Target, a toxin from Rhodospirillales: MPSYRLSKRAEDDIKRIYRYGIETFGQKQADIYFDALFDKFDSIAQAPSIYQAIDAIRPGYRRCVFGSNTIYYRSDNNGTVIARILGREDPILANI

Starting design, an 85-residue minibinder: MLKIFIKVPRKNVDEFFDFILEEAKKSGDEENIENAKEIVKVLAAQFAESDSDDEVLFFLNGLSLDARDQAFIYFYLFKGALKRR

In silico complex, binder last:
């Protein structure tokens, strides 16, 4: 079963989002969101080509909207790398 | 103050500790390795005091902030790894 890895920046994004989620909505709601988020990472790794390519912005990258976030990733014969998880209002293109 | 906990099936606790240490080694990051050692040390002490038959409840509040953040990532990565087997 194909797997993925997280970039260092994606790990930092996850930590920021999780802290915000716990502080704002409590751990139960944050855990529900993060269980689903990590399930989405697995889904992306299993079928990486089904989400929107963004080659005009960053060659080789794709994006998948998930809740209030967008998952940016790349995939090739060596596997899938989750590159960033950014919010809807973030200056997305400057941060990739 | 945040109350932070995770639940790990008792049968998987030793494997979880090994997973944390191995993931940190793979990163090659000294800070990740030191955080992983802290996580395992703190959680192992809680495990030693646990009498649960099914799931062990781990409180992360005793960890430094950086180690706490990292423990959540290891936990979710570990759950995914179990599902893939």
């Amino acid at each position: 079963m194909p797997s993925y890895r997280l970039s260092k920046r994606a790990e930092d994004d996850i930590k920021r989002i999780y802290r915000y989620g716990i502080e704002t909505f409590g751990q139960k709601q944050a855990d529900i969101y993060f269980d689903a988020l990590f399930d989405k990472f697995d889904s992306i790794a299993q079928a990486p080509s089904i989400y929107q390519a963004i080659d005009a912005i960053r060659p080789g990258y794709r994006r998948c909207v998930f809740g209030s976030n967008t998952i940016y990733y790349r995939s090739d014969n060596n596997g899938t790398v989750i590159a960033r998880i950014l919010g809807r209002e973030d200056p997305i293109l400057a941060n990739i | 103050m945040l109350k932070i906990f995770i639940k790990v099936p008792r049968k998987n606790v030793d494997e979880f500790f090994d997973f944390i240490l191995e993931e940190a080694k793979k990163s090659g990051d000294e800070e990740n390795i030191e955080n992983a050692k802290e996580i395992v040390k703190v959680l192992a002490a809680q495990f030693a005091e646990s009498d649960s038959d099914d799931e062990v409840l781990f409180f992360l509040n005793g960890l430094s902030l950086d180690a706490r953040d990292q423990a959540f990532i290891y936990f979710y990565l570990f759950k995914g790894a179990l599902k893939r087997r």

The site is mostly helical. The target presents a hydrophobic surface of Tyr4, Ile14, Tyr18, Ile22, Phe34 and Phe38, bordered by basic Lys8, Lys15 and Arg19 and by acidic Asp31, Asp35, Asp39 and Asp42. All structures and binding changes here come from a computational model that evaluates predicted interfaces, and none is measured.

The binder's third helix lays Phe72, Ile73, Tyr76 and Leu77 against the hydrophobic surface. Its Asp69 faces the basic border, while Lys79, Lys83 and Arg84 face the acidic one. Near the N-terminus, binder Leu2, Ile4 and Phe5 cover the region around target Ile22 and Gln27. This design is the first baseline, and each variant is made from and compared with the baseline current at the time.

The first variant carries F72W and R84E, both in helix 3. Computed binding goes down sharply. In the baseline, binder Phe72 rests against target Tyr18 and Ile22, and binder Arg84 forms a salt bridge with target Asp42. The variant cannot be placed reliably on the target, so crowding by tryptophan and repulsion between glutamate and Asp42 are only plausible explanations.

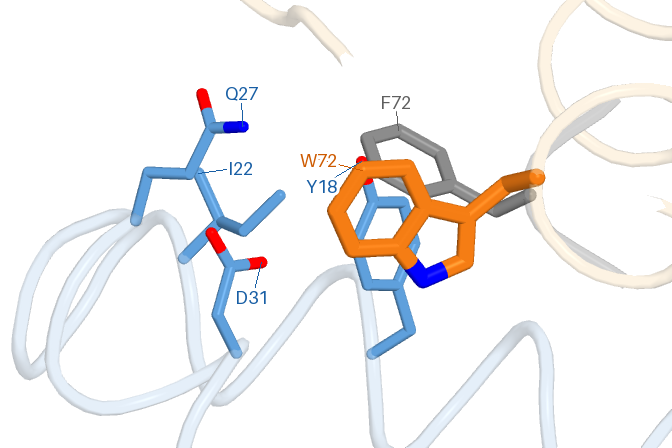
F72W near target Tyr18 and Ile22, with the old side chain in gray, the new one in orange and target residues in blue. The close-ups each come from a single predicted structure, whose polar contacts are dashed; the discussion ignores those that don't recur across predictions.

With D69W and G80K, also in helix 3, predicted affinity decreases greatly. Binder Trp69 lies against target Lys15 and Tyr18 but gives up the aspartate's salt bridge to Arg19. Binder Lys80, replacing a glycine that hardly reaches the target, pairs with target Asp35 and Asp39, while binder Gln70 loses its hydrogen bond to target Lys15. The new contacts apparently cannot offset the lost acid, the added bulk, or both.

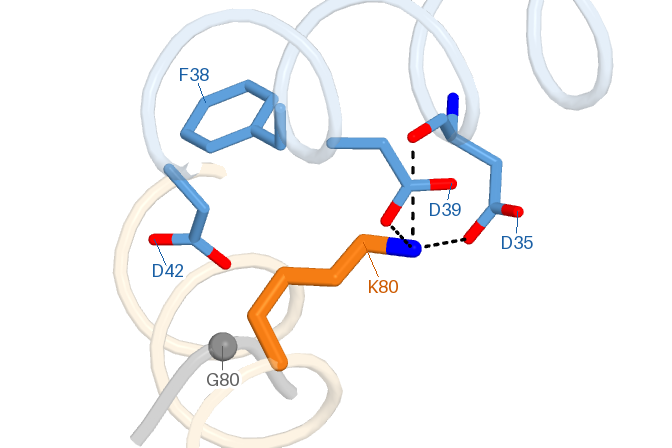
G80K among target Asp35, Phe38, Asp39 and Asp42.

I4T and F5T put threonines in the N-terminal loop and first strand. The predicted effect is negative. Binder Ile4 originally leans on target Ile22, and binder Phe5 meets target Gln27 through packing and a backbone hydrogen bond. Neither threonine keeps a persistent contact, which suggests that this segment needs some hydrophobic bulk to stay in place.

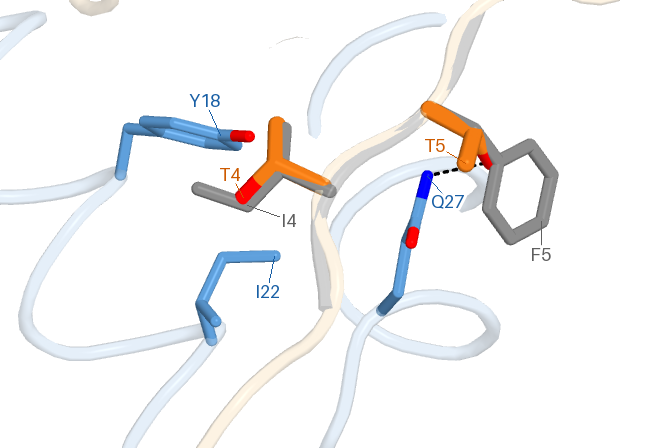
I4T and F5T beside target Tyr18, Ile22 and Gln27.

L2V and K3R, in the same loop, leave predicted binding essentially unchanged. Binder Leu2 touches target Ile22 and Glu23, whereas the shorter valine only grazes Ile22, and binder Ile4 loses its packing as well. Binder position 3 stays at the fringe of target Gln27. Looser packing at this tip seems tolerable, but the baseline stays as it is.

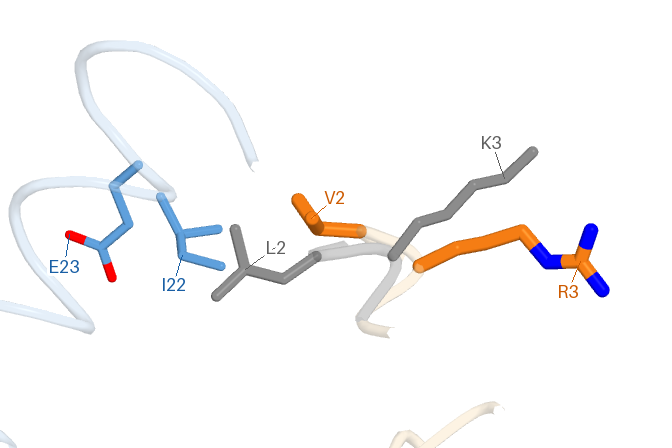
L2V and K3R with target Ile22 and Glu23.

The helix 3 pair F72I and I73R is predicted to weaken binding severely. In the baseline, binder Ile73 nestles among target Glu11, Ile14 and Lys15, next to where binder Phe72 covers target Tyr18. No dependable pose emerges for the variant. An arginine may be costly to bury beside target Ile14 and Lys15, though its effect cannot be separated from that of F72I.

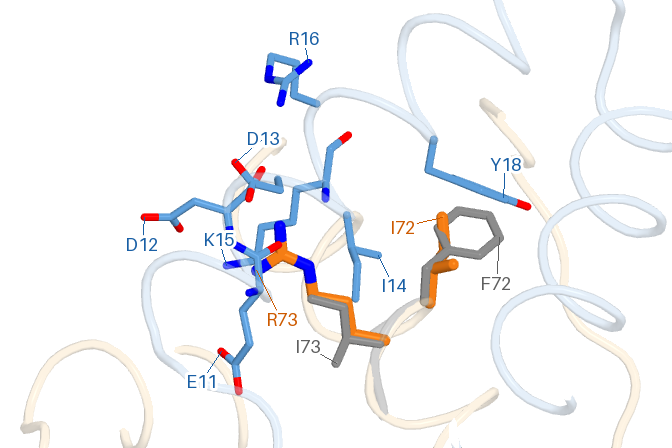
I73R and F72I overlaid on the baseline pose, near target Glu11, Ile14, Lys15 and Tyr18.

K3E and R84L remove a positive charge from each end of the binder, and predicted binding is reduced. Binder position 3 remains marginal to target Gln27. Binder Leu84, however, cannot replace the arginine's salt bridge with target Asp42 and scarcely reaches target Met1. The missing charge pair is the likelier cause.

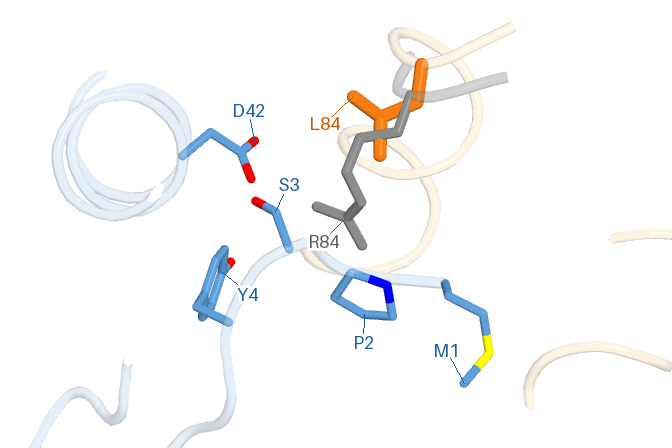
R84L near target Met1 and Asp42.

For L77N and K83N in helix 3, the predicted effect is strongly negative. Binder Leu77 normally sits against target Tyr4 and Phe38, and binder Lys83 pairs with target Asp39. The variant's placement is too uncertain to show new contacts, but short polar asparagines would be expected to sacrifice both the hydrophobic packing and the salt bridge.

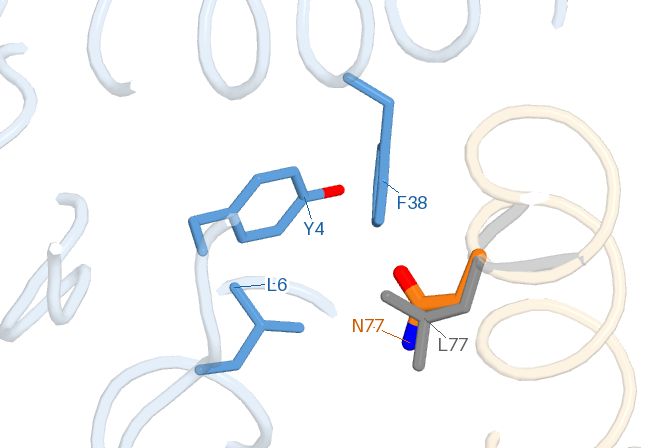
L77N overlaid on the baseline pose, with target Tyr4, Leu6 and Phe38.

Combining F5S in the first strand with D69Q in helix 3 makes computed binding go down. Binder Ser5 retains the backbone hydrogen bond to target Gln27 without the ring's packing. Binder Gln69 still touches target Lys15 but, being neutral, forms no salt bridge with Arg19. Together with D69W, this hints that the negative charge matters, although neither variant isolates it.

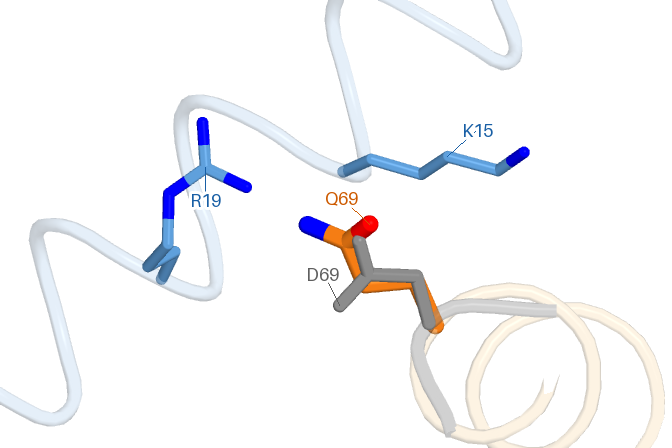
D69Q facing target Lys15 and Arg19.

Next come F59D in the second strand and L77Q in helix 3. Predicted affinity holds about level, and neither mutation is kept. Binder position 59 has no lasting target contact in either form. Binder Gln77 loses the leucine's contact with target Tyr4 but still meets Phe38, perhaps because glutamine has one more methylene than asparagine to pack with.

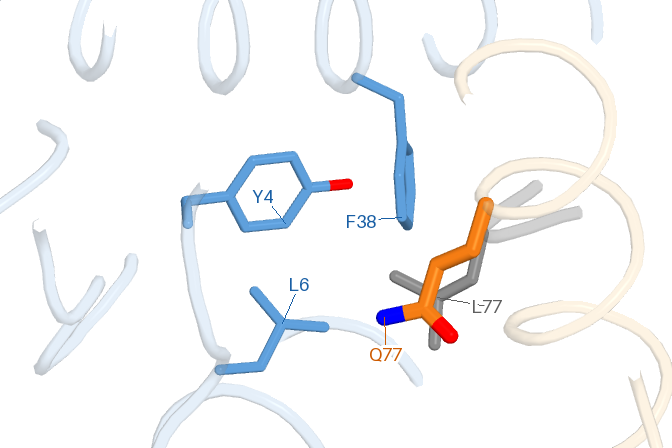
L77Q beside target Tyr4, Leu6 and Phe38.

With A44G in helix 2 and L65Q in helix 3, predicted affinity increases. Binder position 44 makes no stable target contact before or after, and binder Gln65 only brushes target Arg19, where the leucine has no regular partner. A polar side chain may suit this charged rim, but the contacts do not really explain the gain. Both mutations enter the baseline.

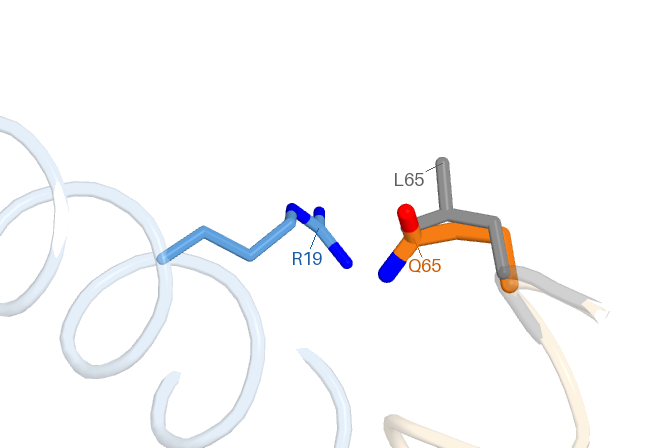
L65Q with target Arg19.

L77F and G80Y add aromatic rings to helix 3. Predicted binding is greatly reduced. Binder Phe77 keeps target Phe38 and meets Leu6 in place of Tyr4. Binder Tyr80 lies on target Phe38 and hydrogen-bonds to Asp39 and the backbone of Asp35, yet binder Tyr76 loses its hydrogen bond to target Asp31. As with G80K, a large residue replacing glycine may disturb how the helix sits, even while making contacts of its own.

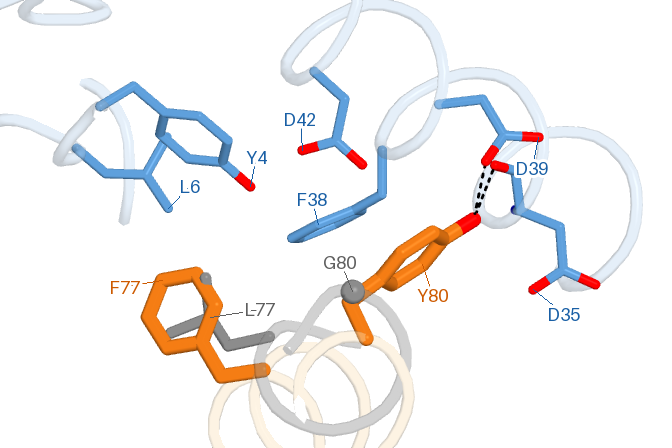
L77F and G80Y among target Tyr4, Leu6, Asp35, Phe38 and Asp39.

L2Q in the N-terminal loop is paired with F72A in helix 3, and computed binding goes up. Binder Gln2 trades packing against target Ile22 for a hydrogen bond to its backbone. Binder Phe72 touches target Tyr18 and Phe34 in this baseline, and alanine keeps only Tyr18. Meanwhile, target Lys15 gains a salt bridge from binder Asp66 and packing from binder Gln70. The smaller side chain may let the helix settle better, though the new hydrogen bond could also be responsible. Both mutations are carried forward.

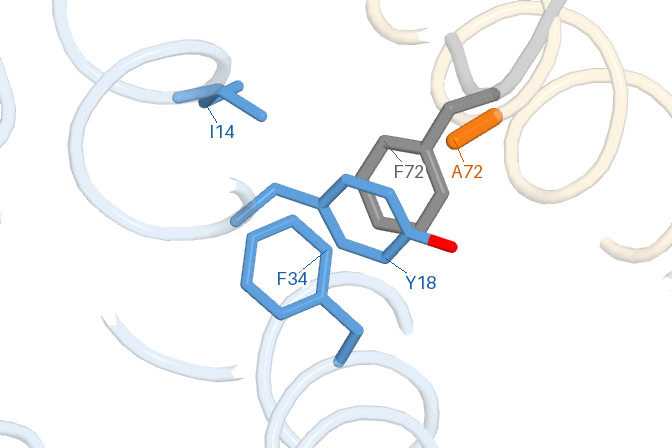
F72A near target Ile14, Tyr18 and Phe34.

K3H and I73V together are predicted to weaken binding. Binder His3, like the lysine, hardly reaches target Gln27. In helix 3, binder Val73 holds on to target Ile14 but loses the isoleucine's contacts with Glu11 and Lys15. Valine is just one carbon smaller, so the contacts suggest a spot that needs isoleucine's full reach.

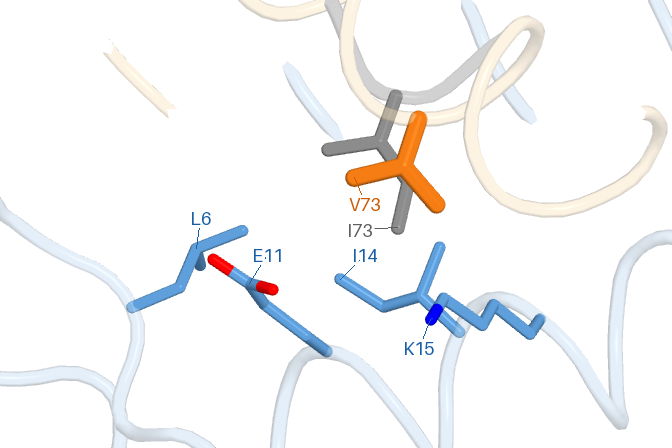
I73V with target Leu6, Glu11, Ile14 and Lys15.

For E31Y in helix 2 and R84F in helix 3, the predicted effect is negative. Binder Phe84 rests against target Asp42 without the arginine's salt bridge. Binder Tyr31 drops the glutamate's faint contact with target Lys8, which also loses its salt bridge to binder Asp29. New packing between binder Phe19 and target Pro2 apparently does not make up for the lost charge pairing.

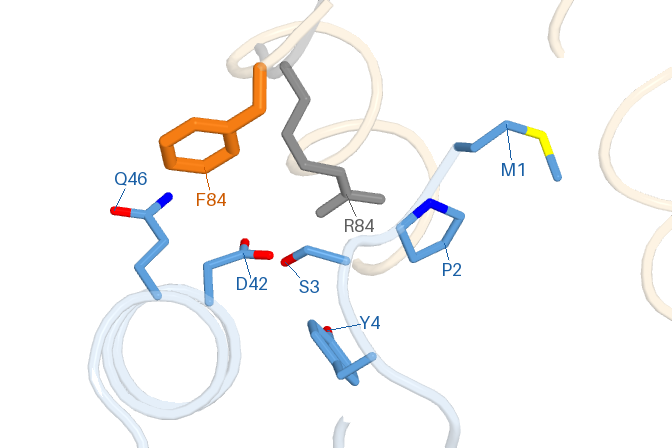
R84F beside target Met1, Pro2 and Asp42.

D69E and F75Y are conservative changes in helix 3. Predicted binding is improved. Binder Glu69 preserves the contact with target Lys15 and the salt bridge to Arg19, and its longer chain now also packs along Arg19, a contact that binder Gln65 gives up. Binder Tyr75 just reaches target Asp31, whereas the phenylalanine has no consistent contact. The glutamate looks the likelier contributor, and both mutations join the baseline.

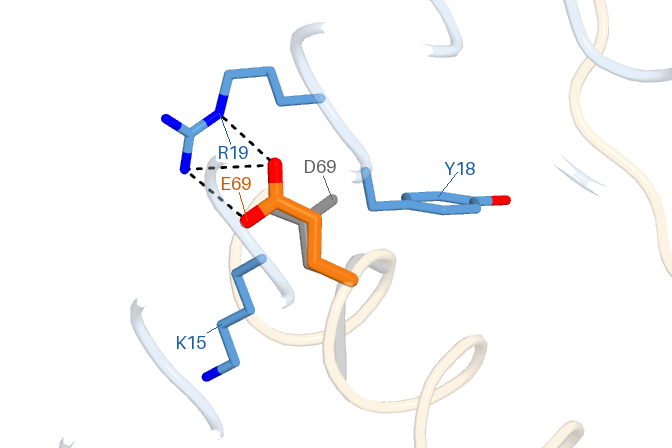
D69E near target Lys15, Tyr18 and Arg19.

With F5T in the first strand and D29E in a loop, computed binding stays about the same, and the baseline is retained. Binder Thr5 loses the ring's packing but keeps the backbone hydrogen bond to target Gln27. Target Lys8 loses its salt bridge to binder position 29 and its hydrogen bond to binder Asn32, pairing with binder Glu31 instead. Nearby acids seem able to cover for each other, and the earlier I4T and F5T result probably reflects more than the loss of the ring.

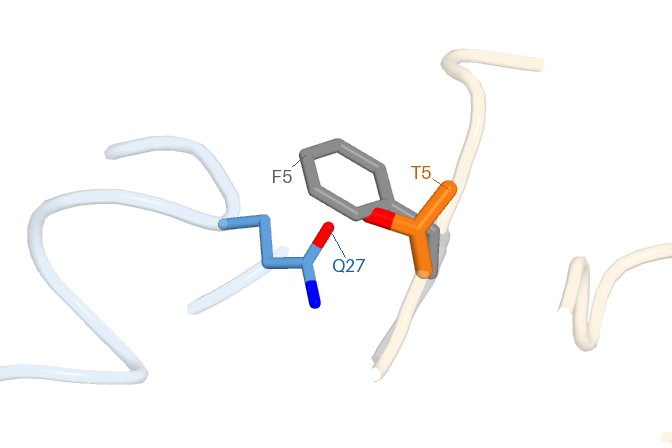
F5T next to target Gln27.

Q2L restores the loop's original leucine, and Y76H changes the middle of helix 3. Predicted affinity decreases. Binder Leu2 loses the hydrogen bond to the backbone of target Ile22 and finds no replacement. Binder His76 still lies against target Phe34, Asp35 and Phe38, but it hydrogen-bonds to Asp35 and no longer reaches Asp31. Either change could account for the decline.

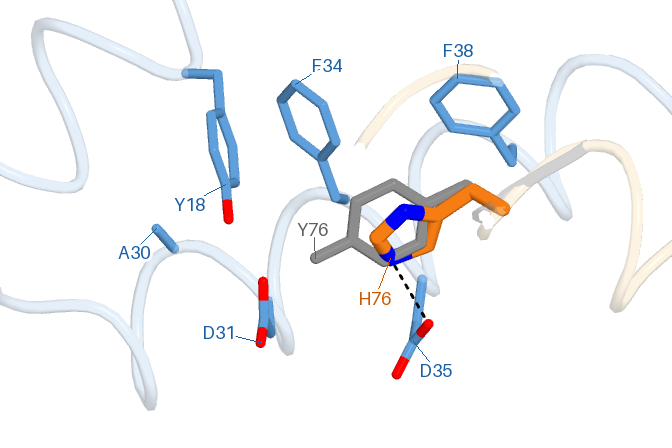
Y76H among target Asp31, Phe34, Asp35 and Phe38.

The best design overall is the baseline carrying L2Q, A44G, L65Q, D69E, F72A and F75Y. Its predicted binding is greatly improved over the start, and its interface is modelled with confidence.

Final design: MQKIFIKVPRKNVDEFFDFILEEAKKSGDEENIENAKEIVKVLGAQFAESDSDDEVLFFLNGLSQDAREQAAIYYYLFKGALKRR

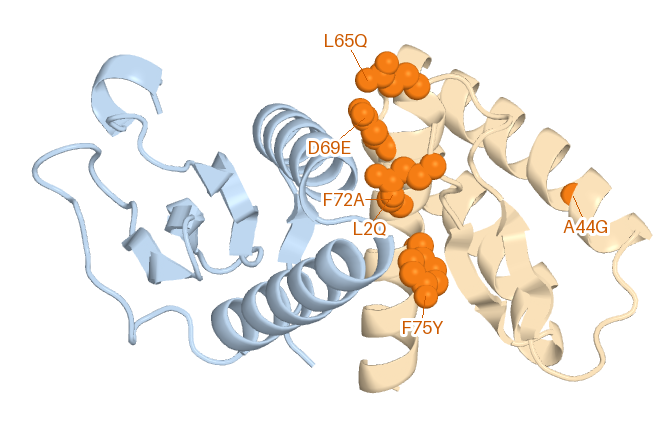
The final complex, with the target in pale blue, the binder in pale orange and side chains that differ from the start as orange spheres.

Against this target, the predictions favor a helix with a closely fitted hydrophobic face and complementary charges on either side. In the center, binder Ile73 fills the space by target Ile14, and binder Tyr76 covers target Phe34 and Phe38 while hydrogen-bonding to Asp31. Binder Leu77 meets target Tyr4, Leu6 and Phe38, although glutamine appears tolerable there. Small residues are favored alongside them, with alanine at binder position 72 and glycine at 80.

On the basic border, the predictions favor acids: binder Glu69 for target Arg19, Asp66 for target Lys15, and an acid at 29 or 31 for target Lys8. On the acidic border, binder Lys79, Lys83 and Arg84 pair with target Asp35, Asp39 and Asp42, respectively. The binder's N-terminal segment is more forgiving, and its favored form has Gln2 and Ile4 at target Ile22 and the backbone of position 5 bonded to target Gln27.

Because the mutations come in pairs, these single-position preferences remain inferences. The predictions argue against removing the charge at binder position 69 or 84, shortening or charging 73, putting bulk at 80, or making 4 and 5 polar together. Extra contacts from a larger side chain are no assurance of better predicted binding when established salt bridges and hydrogen bonds are lost along the way.